# Tuning a nanobody against a PhiE125 gp8 family phage protein

The target, a PhiE125 gp8 family phage protein from Actinomycetes: MSIVTLAEAKKQLRIDVSDTSDDDELQEYVDAITGVVEDYKKEIIEARQISQDLDLCGRRRFRLWRVPVISLVSIATFDGSTTWDVANMRTDPETGLVRVLSGPPVSGAVEVVYQAGYTTVPNRYKRGALVILQHNWETQRGKGGPVRGGVIGPEEVHPRFFYSIPRKALEWLGAPRPVVG

The starting nanobody (VHH): EVQLVESGGGVVQPGRSLRLSCAASGFSIRDSEMHWVRQAPGKGLEWIGNIDSRGIREYNPSLKSLVTISRDDSTNTLYLQMNSLRAEDTAIYYCAKSRGGGFVGRAFLLFDYWGKGTLVTVSS

Co-folded model of the target and the binder:
């Protein structure tokens, strides 16, 4: 469930693979790093299925918000009474724009199911992720952690780490996607 | 005074369906990214899925066919529908709110608030 593995994280940190003494803590960093990079880049990187609700009035064009798009899976009304054949559509992976090339336009309250992310994660994203992980491991290790239970209070359990992105990581990751409304 | 309170857990027979609820207070779920997470006995946390402020839903691929996340903005309530329940679905189920934008996903370290959980037991 991450764009990097525990073994890759250990290699970045120069920890012997056979040294498992910090595996549980390091795994938490490995599990978190995908979300950190995706939030910075404003894109899905680890490929996964997305469900997007739309309310359309006879549209032949509409936009998916999670990019890059790998493929459309299905489009149906929520009650399943009407479906559209996704083979009749074309999606621009980078913008998420979907065009209906043939068949009826999409109407009603629908669920659009699609795959987003990268079939193969670019190496630069893995390298940037490992740099961020290393920075936080070496400078902020053990500060904060998962919050359990219904804690009252706005910020007493808010983790602070992973929001300091070193310049070396930025060089690997490049600029984030523009935020569109 | 952010609070998340799960309900709807209990003992259920295999093959049956169950809908869990998470009542939120102190913030509006329509402006937030909300998550369901579970923990089976003796296991780690397993992310189930989320729904963000635009209604974008994401699911753990291993659970996609079994679960549906929805919300009711008028009652400020998040839902998890589970179908075709199996013994391995026995777990404590939590709802959680993540910080920041709509890309945080399943990184538990980035979740600001958690409910106390509701136990689901799937057994004959």
């Amino acid at each position: 469930m991450s764009i990097v593995t525990l073994a890759e994280a250990k290699k970045q940190l120069r920890i012997d693979v056979s040294d498992t003494s910090d595996d549980d803590e390091l795994q938490e960093y490995v599990d978190a790093i995908t979300g950190v990079v995706e939030d910075y880049k404003k894109e899905i990187i680890e490929a996964r299925q997305i469900s997007q609700d739309l309310d359309l009035c006879g549209r032949r064009r509409f936009r998916l918000w999670r990019v890059p798009v790998i493929s459309l899976v299905s489009i149906a009304t929520f009650d399943g009474s009407t479906t559209w054949d996704v083979a009749n559509m074309r999606t621009d992976p980078e913008t998420g724009l979907v065009r209906v090339l043939s068949g009826p336009p999409v109407s009603g309250a629908v669920e659009v199911v699609y795959q987003a992310g990268y079939t193969t994660v670019p190496n630069r994203y893995k390298r940037g992720a490992l740099v961020i992980l290393q920075h936080n491991w070496e400078t902020q290790r053990g500060k904060g952690g998962p919050v359990r239970g219904g804690v009252i209070g706005p910020e007493e359990v808010h983790p602070r780490f992973f929001y300091s992105i070193p310049r070396k990581a930025l060089e690997w990751l490049g600029a984030p996607r523009p935020v569109v409304g | 005074e952010v609070q998340l309170v799960e309900s709807g857990g209990g003992v259920v027979q295999p093959g049956r369906s169950l809908r869990l609820s998470c009542a939120a207070s102190g913030f509006s779920i329509r402006d937030s990214e909300m998550h369901w997470v579970r923990q089976a006995p003796g296991k780690g946390l397993e992310w189930i899925g989320n729904i963000d402020s635009r209604g974008i839903r994401e699911y753990n691929p291993s659970l996609k066919s079994l679960v549906t996340i929805s919300r009711d903005d008028s009652t400020n309530t998040l839902y998890l529908q589970m179908n075709s329940l199996r013994a391995e679905d026995t777990a404590i189920y939590y709802c959680a709110k993540s910080r920041g934008g709509g890309f945080v996903g399943r990184a538990f370290l980035l979740f600001d608030y958690w409910g106390k959980g509701t136990l689901v037991t799937v057994s004959s």

All structures and binding effects described here were predicted, not measured. Residues are numbered sequentially along each chain, without an antibody scheme.

The site combined a helical face of the target, running from Gln27 to Asp39, with a strand from Arg48 to Asp53 and loops bearing Trp65, Arg66, Phe161 and Tyr163. The binder's CDR2 lay along the strand, while CDR3 covered the helix and neighbouring loops. Each mutant was built from, and compared with, the best design so far, called the reference.

## 1. Phe111→Trp

This CDR3 mutation was predicted to be harmless but no improvement, so the starting design remained the reference. Phe111 had only grazed target Val147, and the larger indole merely brushed target His158. Neither ring was much engaged, which probably explains the tolerance.

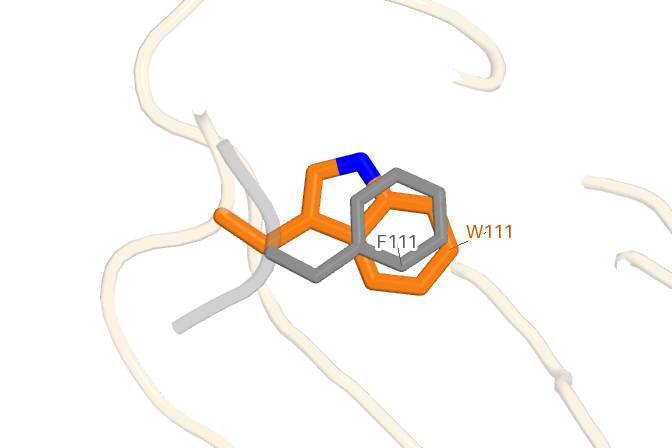
Phe111→Trp, with the old side chain gray and the new one orange; target residues, blue in close-ups, are too distant to appear here. Only one of the repeated predictions is pictured each time, with dashes for its possible hydrogen bonds; only those that persist from model to model count as bonds in the text.

## 2. Arg57→Leu/Val104→His

The double mutant ranked worse. In CDR2, Arg57 had paired its backbone with target Ser51 and formed salt bridges with target Asp53 and Glu111, while Val104 in CDR3 had lightly touched target Gly35. The mutant could not be placed reliably, leaving its contacts unknown. Leucine cannot form salt bridges, but either mutation could have been responsible.

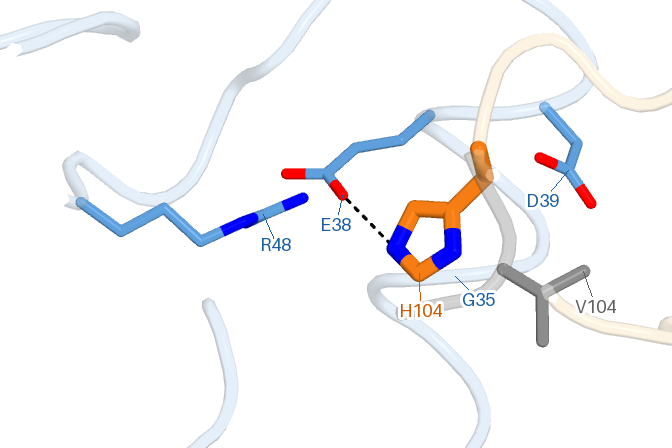
Val104→His, with target Gly35, Glu38, Asp39 and Arg48.

## 3. Arg57→Ser

With serine at this position, the design ranked far worse, and no dependable binding arrangement emerged. Serine could in principle preserve the backbone pairing with target Ser51, but it lacks the reach and charge to engage target Asp53 and Glu111. Together with the previous mutant, this suggested that the acidic patch needs a positive partner.

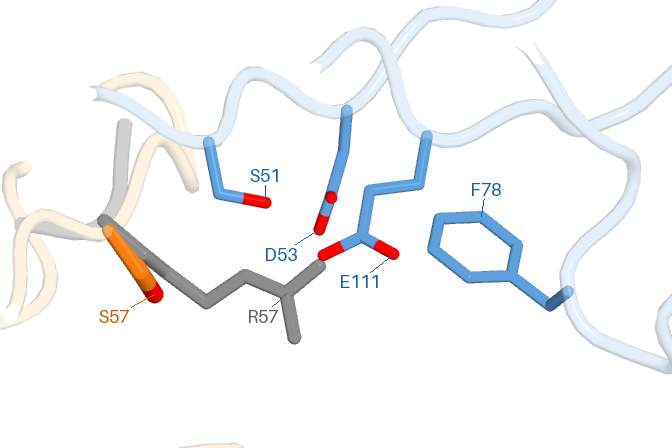
Arg57→Ser laid onto the reference pose, with target Ser51, Asp53, Phe78 and Glu111.

## 4. Glu58→Ser/Gly102→Glu

The modelled interface improved, and this mutant became the reference. In CDR2, Glu58 had rested against target Arg48 and Ile50, forming salt bridges with target Arg48 and Arg66. Serine kept only the packing against Arg48. In CDR3, the backbone hydrogen bond from Gly102 to target Arg66 gave way to a glutamate that lay against that arginine and paired with its charge.

The binder also shifted, and its Tyr59 gained a backbone hydrogen bond with target Gln49. The smaller residue at 58 may have let CDR2 pair further along the strand, although neither mutation was tested alone.

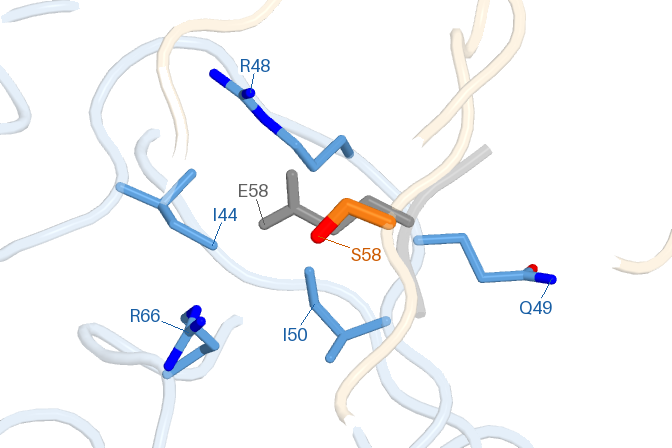
Glu58→Ser, with target Ile44, Arg48, Gln49, Ile50 and Arg66.

## 5. Glu102→Ser/Phe103→Tyr

This CDR3 pair was predicted to be helpful and was carried forward. Ser102 replaced the salt bridge to target Arg66 with a hydrogen bond, so a negative charge there was evidently dispensable. Phe103 had nestled among target Glu38, Glu43, Ile44 and Arg66. Tyrosine kept those neighbours, added target Asp39 and Lys42, and hydrogen-bonded to the Lys42 backbone, while its own backbone bonded to target Arg48.

A ring with a polar tip plausibly suits this partly polar pocket, but the gain belonged to the pair. Binder Leu110 also picked up contacts with target Gly35 and Tyr163.

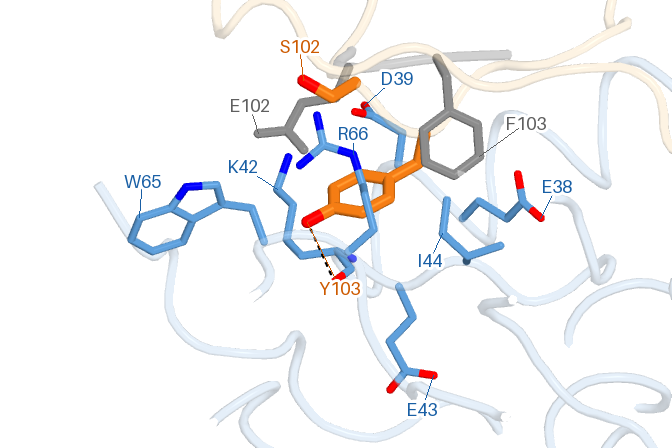
Glu102→Ser/Phe103→Tyr, with target Glu38, Asp39, Lys42, Glu43, Ile44, Trp65 and Arg66.

## 6. Arg54→Ser/Arg99→Tyr

A far weaker binder was expected from these mutations. Arg54 in CDR2 had leaned on target Trp65 and hydrogen-bonded to the backbone of target Val180, whereas serine found no lasting partner. Arg99 in CDR3 had lain against target Arg160, despite their like charges, and against target Phe161, whose backbone it bonded.

Tyr99 instead met target Val36, Asp39, Tyr40 and Ile165, with the binder docked differently. New contacts at one residue can thus accompany a poorer interface overall.

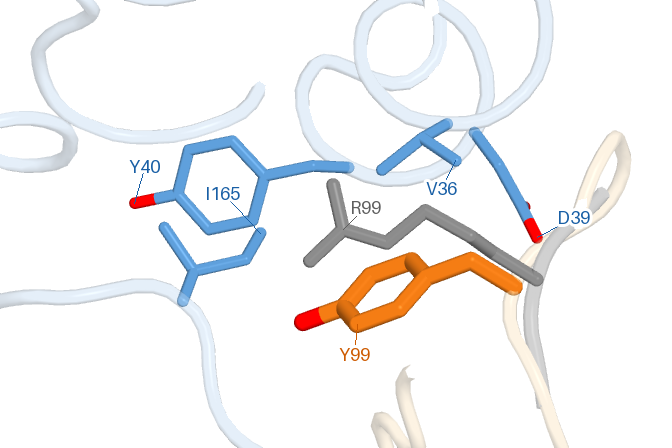
Arg99→Tyr, with the old binder laid onto the new pose beside target Val36, Asp39, Tyr40 and Ile165.

## 7. Val104→Ser

The ranking hardly moved, and the reference kept valine. Val104 had skimmed target Gly35 and Arg48, and serine did likewise while also brushing target Glu38. Such light contact apparently did not depend on a hydrophobic side chain.

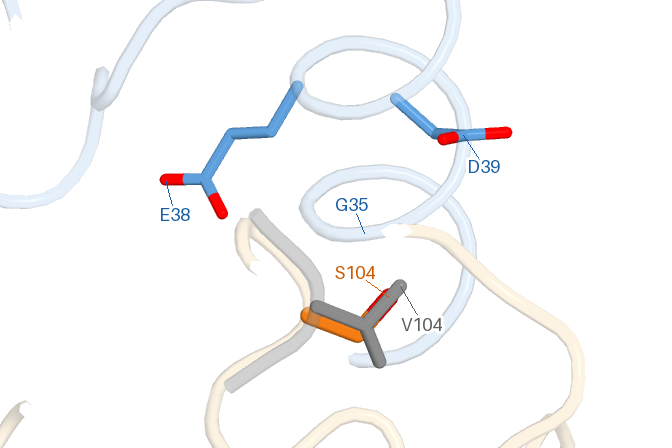
Val104→Ser, with target Gly35, Glu38 and Asp39.

## 8. Tyr103→Thr

The modelled interface deteriorated sharply. Threonine retained the backbone hydrogen bond to target Arg48 and bonded to the backbone of target Glu38, but all the ring's packing disappeared. The pairing of binder Tyr59 with target Gln49 was also lost. A hydroxyl on a short side chain seemed unable to replace the aromatic surface.

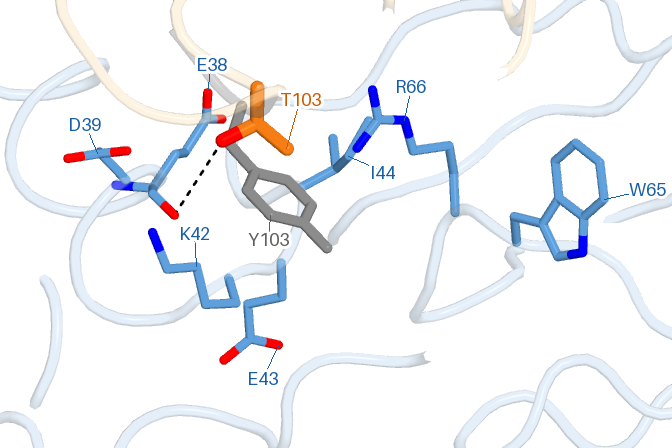
Tyr103→Thr, with target Glu38, Asp39, Lys42, Glu43, Ile44, Trp65 and Arg66.

## 9. Tyr59→Ser

This CDR2 mutation was predicted to be harmless, and the reference stayed unchanged. Serine made the same backbone-to-backbone hydrogen bond with target Gln49 as tyrosine. Because that interaction uses main-chain atoms, the ring probably contributed little.

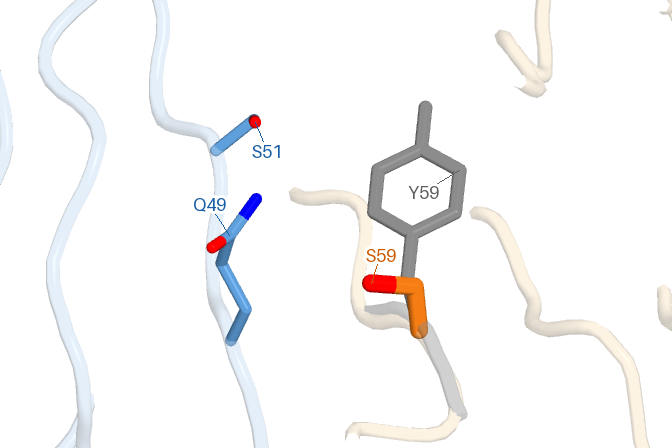
Tyr59→Ser, with target Gln49 and Ser51.

## 10. Arg54→Leu/Tyr59→Asn

Together these mutations ranked worse. Asn59 preserved the backbone pairing with target Gln49. Leu54, however, gave up arginine's contacts with target Trp65 and Val180 and only just reached target Arg66. Binder Arg57 also lost a hydrogen bond to target Ser51. Since position 59 had tolerated serine, position 54 was the likelier cause, though it was not isolated.

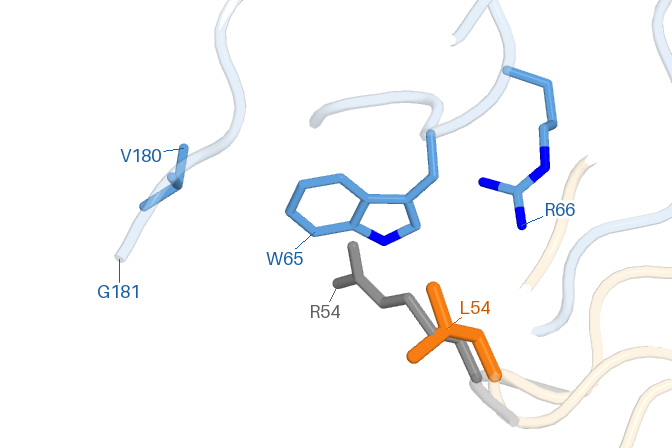
Arg54→Leu, with target Trp65, Arg66, Val180 and Gly181.

## 11. Arg54→Val/Ile56→Asp

This CDR2 mutant was expected to be a much weaker binder, and its position on the target was uncertain. Ile56 had fitted against target Gln52, Trp65 and Arg66. Aspartate would put a charge, costly to strip of water, in place of that nonpolar surface, while valine lacks the reach of Arg54. Either could have contributed.

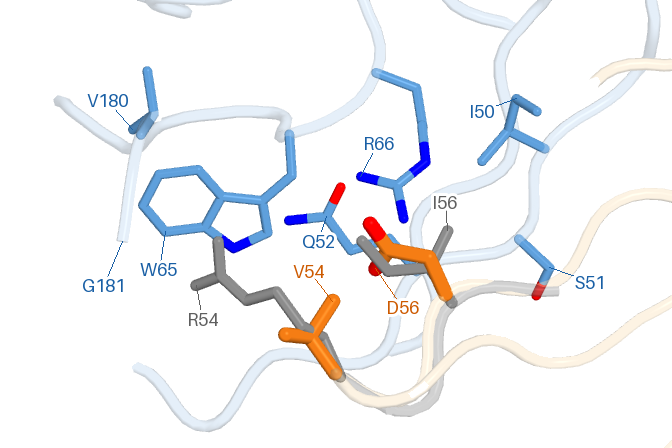
Arg54→Val/Ile56→Asp laid onto the reference pose, with target residues including Gln52, Trp65, Arg66 and Val180.

## 12. Glu33→Leu

This CDR1 mutant ranked better and became the reference. Neither side chain made persistent contact with the target. Elsewhere, binder Arg106 gained packing against target Glu46, while binder Tyr103 lost its contact with target Asp39 and its hydrogen bond to target Lys42. Binder Arg99 also stopped packing against target Phe161. These changes did not explain the improvement.

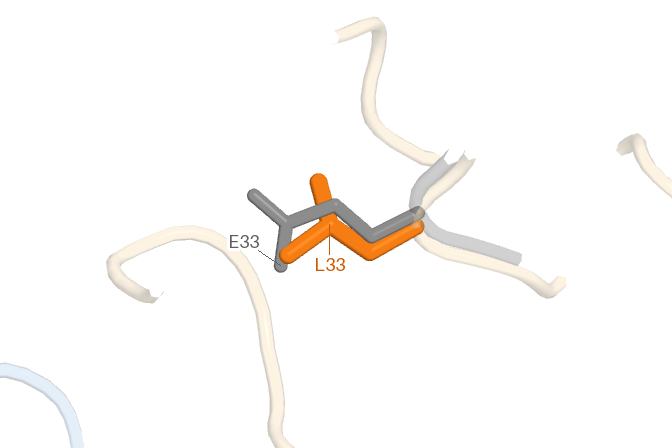
Glu33→Leu, with no target residue near enough to draw.

## 13. Arg99→Tyr/Tyr103→His

The combination was predicted to be very harmful. Position 99 exchanged its hydrogen bond to the backbone of target Phe161 for packing against target Val36, Asp39, Tyr40 and Ile165. His103 held none of tyrosine's contacts, and the binder adopted a different pose. Both mutants containing Tyr99 had rearranged, hinting that this ring encourages a poorer docking mode, although each carried another mutation.

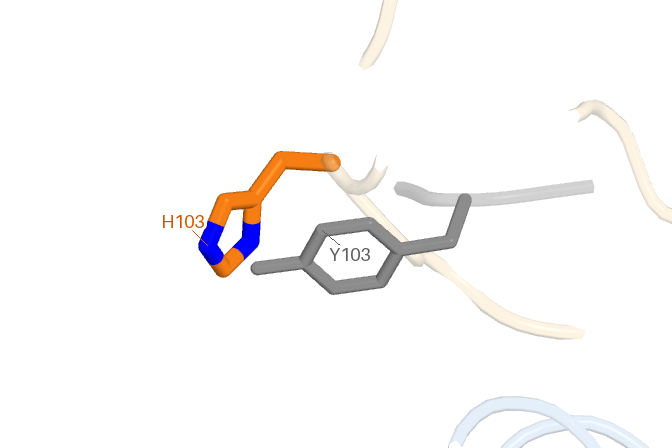
Tyr103→His, with the old binder laid onto the new pose and no target residue near enough to draw.

## 14. Tyr59→Gln/Leu110→Thr

This mutant ranked far below the reference. Gln59 maintained the backbone bond with target Gln49. In CDR3, Leu110 had covered a largely nonpolar patch formed by target Ala32, Gly35, Val36, Phe161 and Tyr163, but the shorter, more polar threonine made no stable contact. The binder shifted, and its Arg99 lost the bond to target Phe161. Uncovering the patch was the most plausible cause.

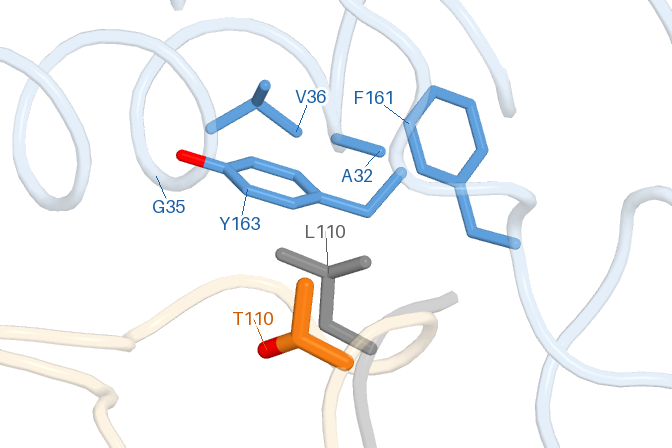
Leu110→Thr, with target Ala32, Gly35, Val36, Phe161 and Tyr163.

## 15. Val104→Lys

Lysine here was predicted to be strongly harmful, and no trustworthy pose was found. Val104 had by now settled against target Gly35 on the helix. Serine had been tolerated at this position, whereas histidine had appeared in a worse double mutant. The pattern suggested limited room, even for a positive side chain near acidic residues.

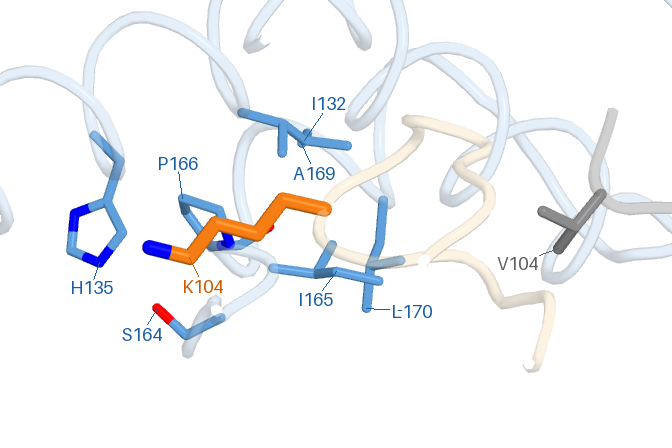
Val104→Lys laid onto the reference pose, with target residues including Ile132, His135, Ile165 and Pro166.

## 16. Tyr103→Arg

The modelled interface deteriorated greatly. Where tyrosine had sat among target Glu38, Lys42, Glu43, Ile44 and Arg66, arginine made only glancing contact with target Asp39 and Arg66. Binder Ser102 lost its hydrogen bond to target Arg66, and binder Arg106 its salt bridge with target Asp31. This pocket carries both charges, and it appeared to favor a broad neutral ring over a flexible cation.

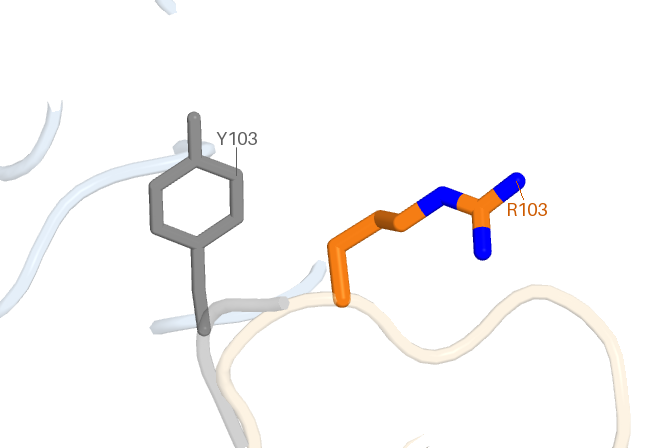
Tyr103→Arg, with the old binder laid onto the new pose and no target residue close enough to show.

## 17. Ser102→Arg/Ala107→Asp

These CDR3 mutations were expected to give a far weaker binder. Arg102 placed a positive charge against target Arg66, where serine had made a hydrogen bond. Ala107 had rested on target Ala32. Aspartate kept that contact and bonded to the backbone of target Gly35, but came close to the negative target Glu38. Repulsion at either position may have outweighed the added contacts.

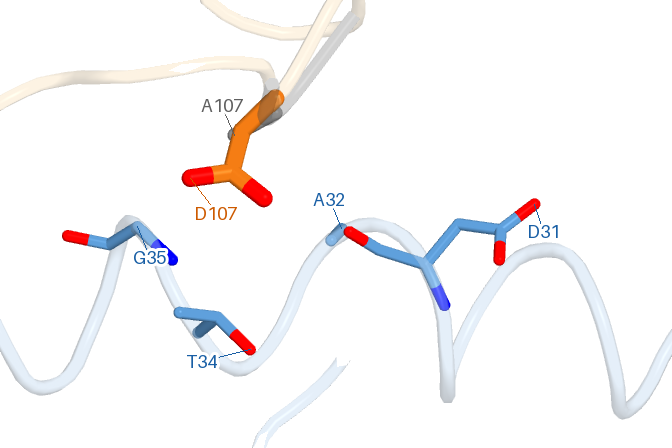
Ala107→Asp, with target Asp31, Ala32, Thr34 and Gly35.

## The final design

The best design was mutant 12, which carried Glu33→Leu/Glu58→Ser/Gly102→Ser/Phe103→Tyr relative to the start. It ranked far better than the starting nanobody, and its interface was predicted with confidence.

Its sequence: EVQLVESGGGVVQPGRSLRLSCAASGFSIRDSLMHWVRQAPGKGLEWIGNIDSRGIRSYNPSLKSLVTISRDDSTNTLYLQMNSLRAEDTAIYYCAKSRGGSYVGRAFLLFDYWGKGTLVTVSS

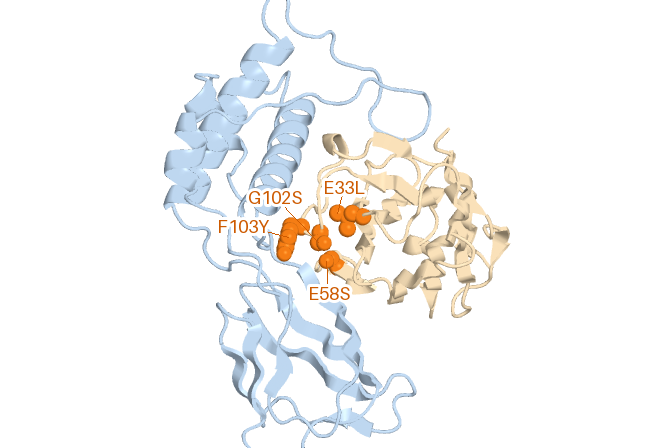
The final complex, with the target pale blue, the binder pale orange and the side chains that differ from the start as orange spheres.

## What this target wants from a binder

In CDR2, the predictions favored a long positive side chain at 57, facing target Asp53 and Glu111, and backbone pairing along the target strand, for which the side chain at 59 seemed to matter little. They also favored keeping Arg54 and the hydrophobic Ile56, although that evidence came from double mutants and Arg54 no longer held its earlier contacts in the final model.

In CDR3, they favored a large aromatic ring at 103, with tyrosine in the best design, and a hydrophobic leucine at 110 over the patch around target Val36. Small residues suited binder positions 104 and 107 beside the helix. Serines at binder positions 58 and 102, each introduced with another mutation, sat well against target Arg48 and Arg66, while binder Leu33 helped for reasons the contacts did not reveal.

The predictions argued against removing the binder's charge at 57, losing its ring at 103 or putting a long side chain at 104. On the less direct evidence of paired mutations, they also disfavored tyrosine at 99, polar replacements at 56 and 110, a positive charge at 102 and a negative charge at 107.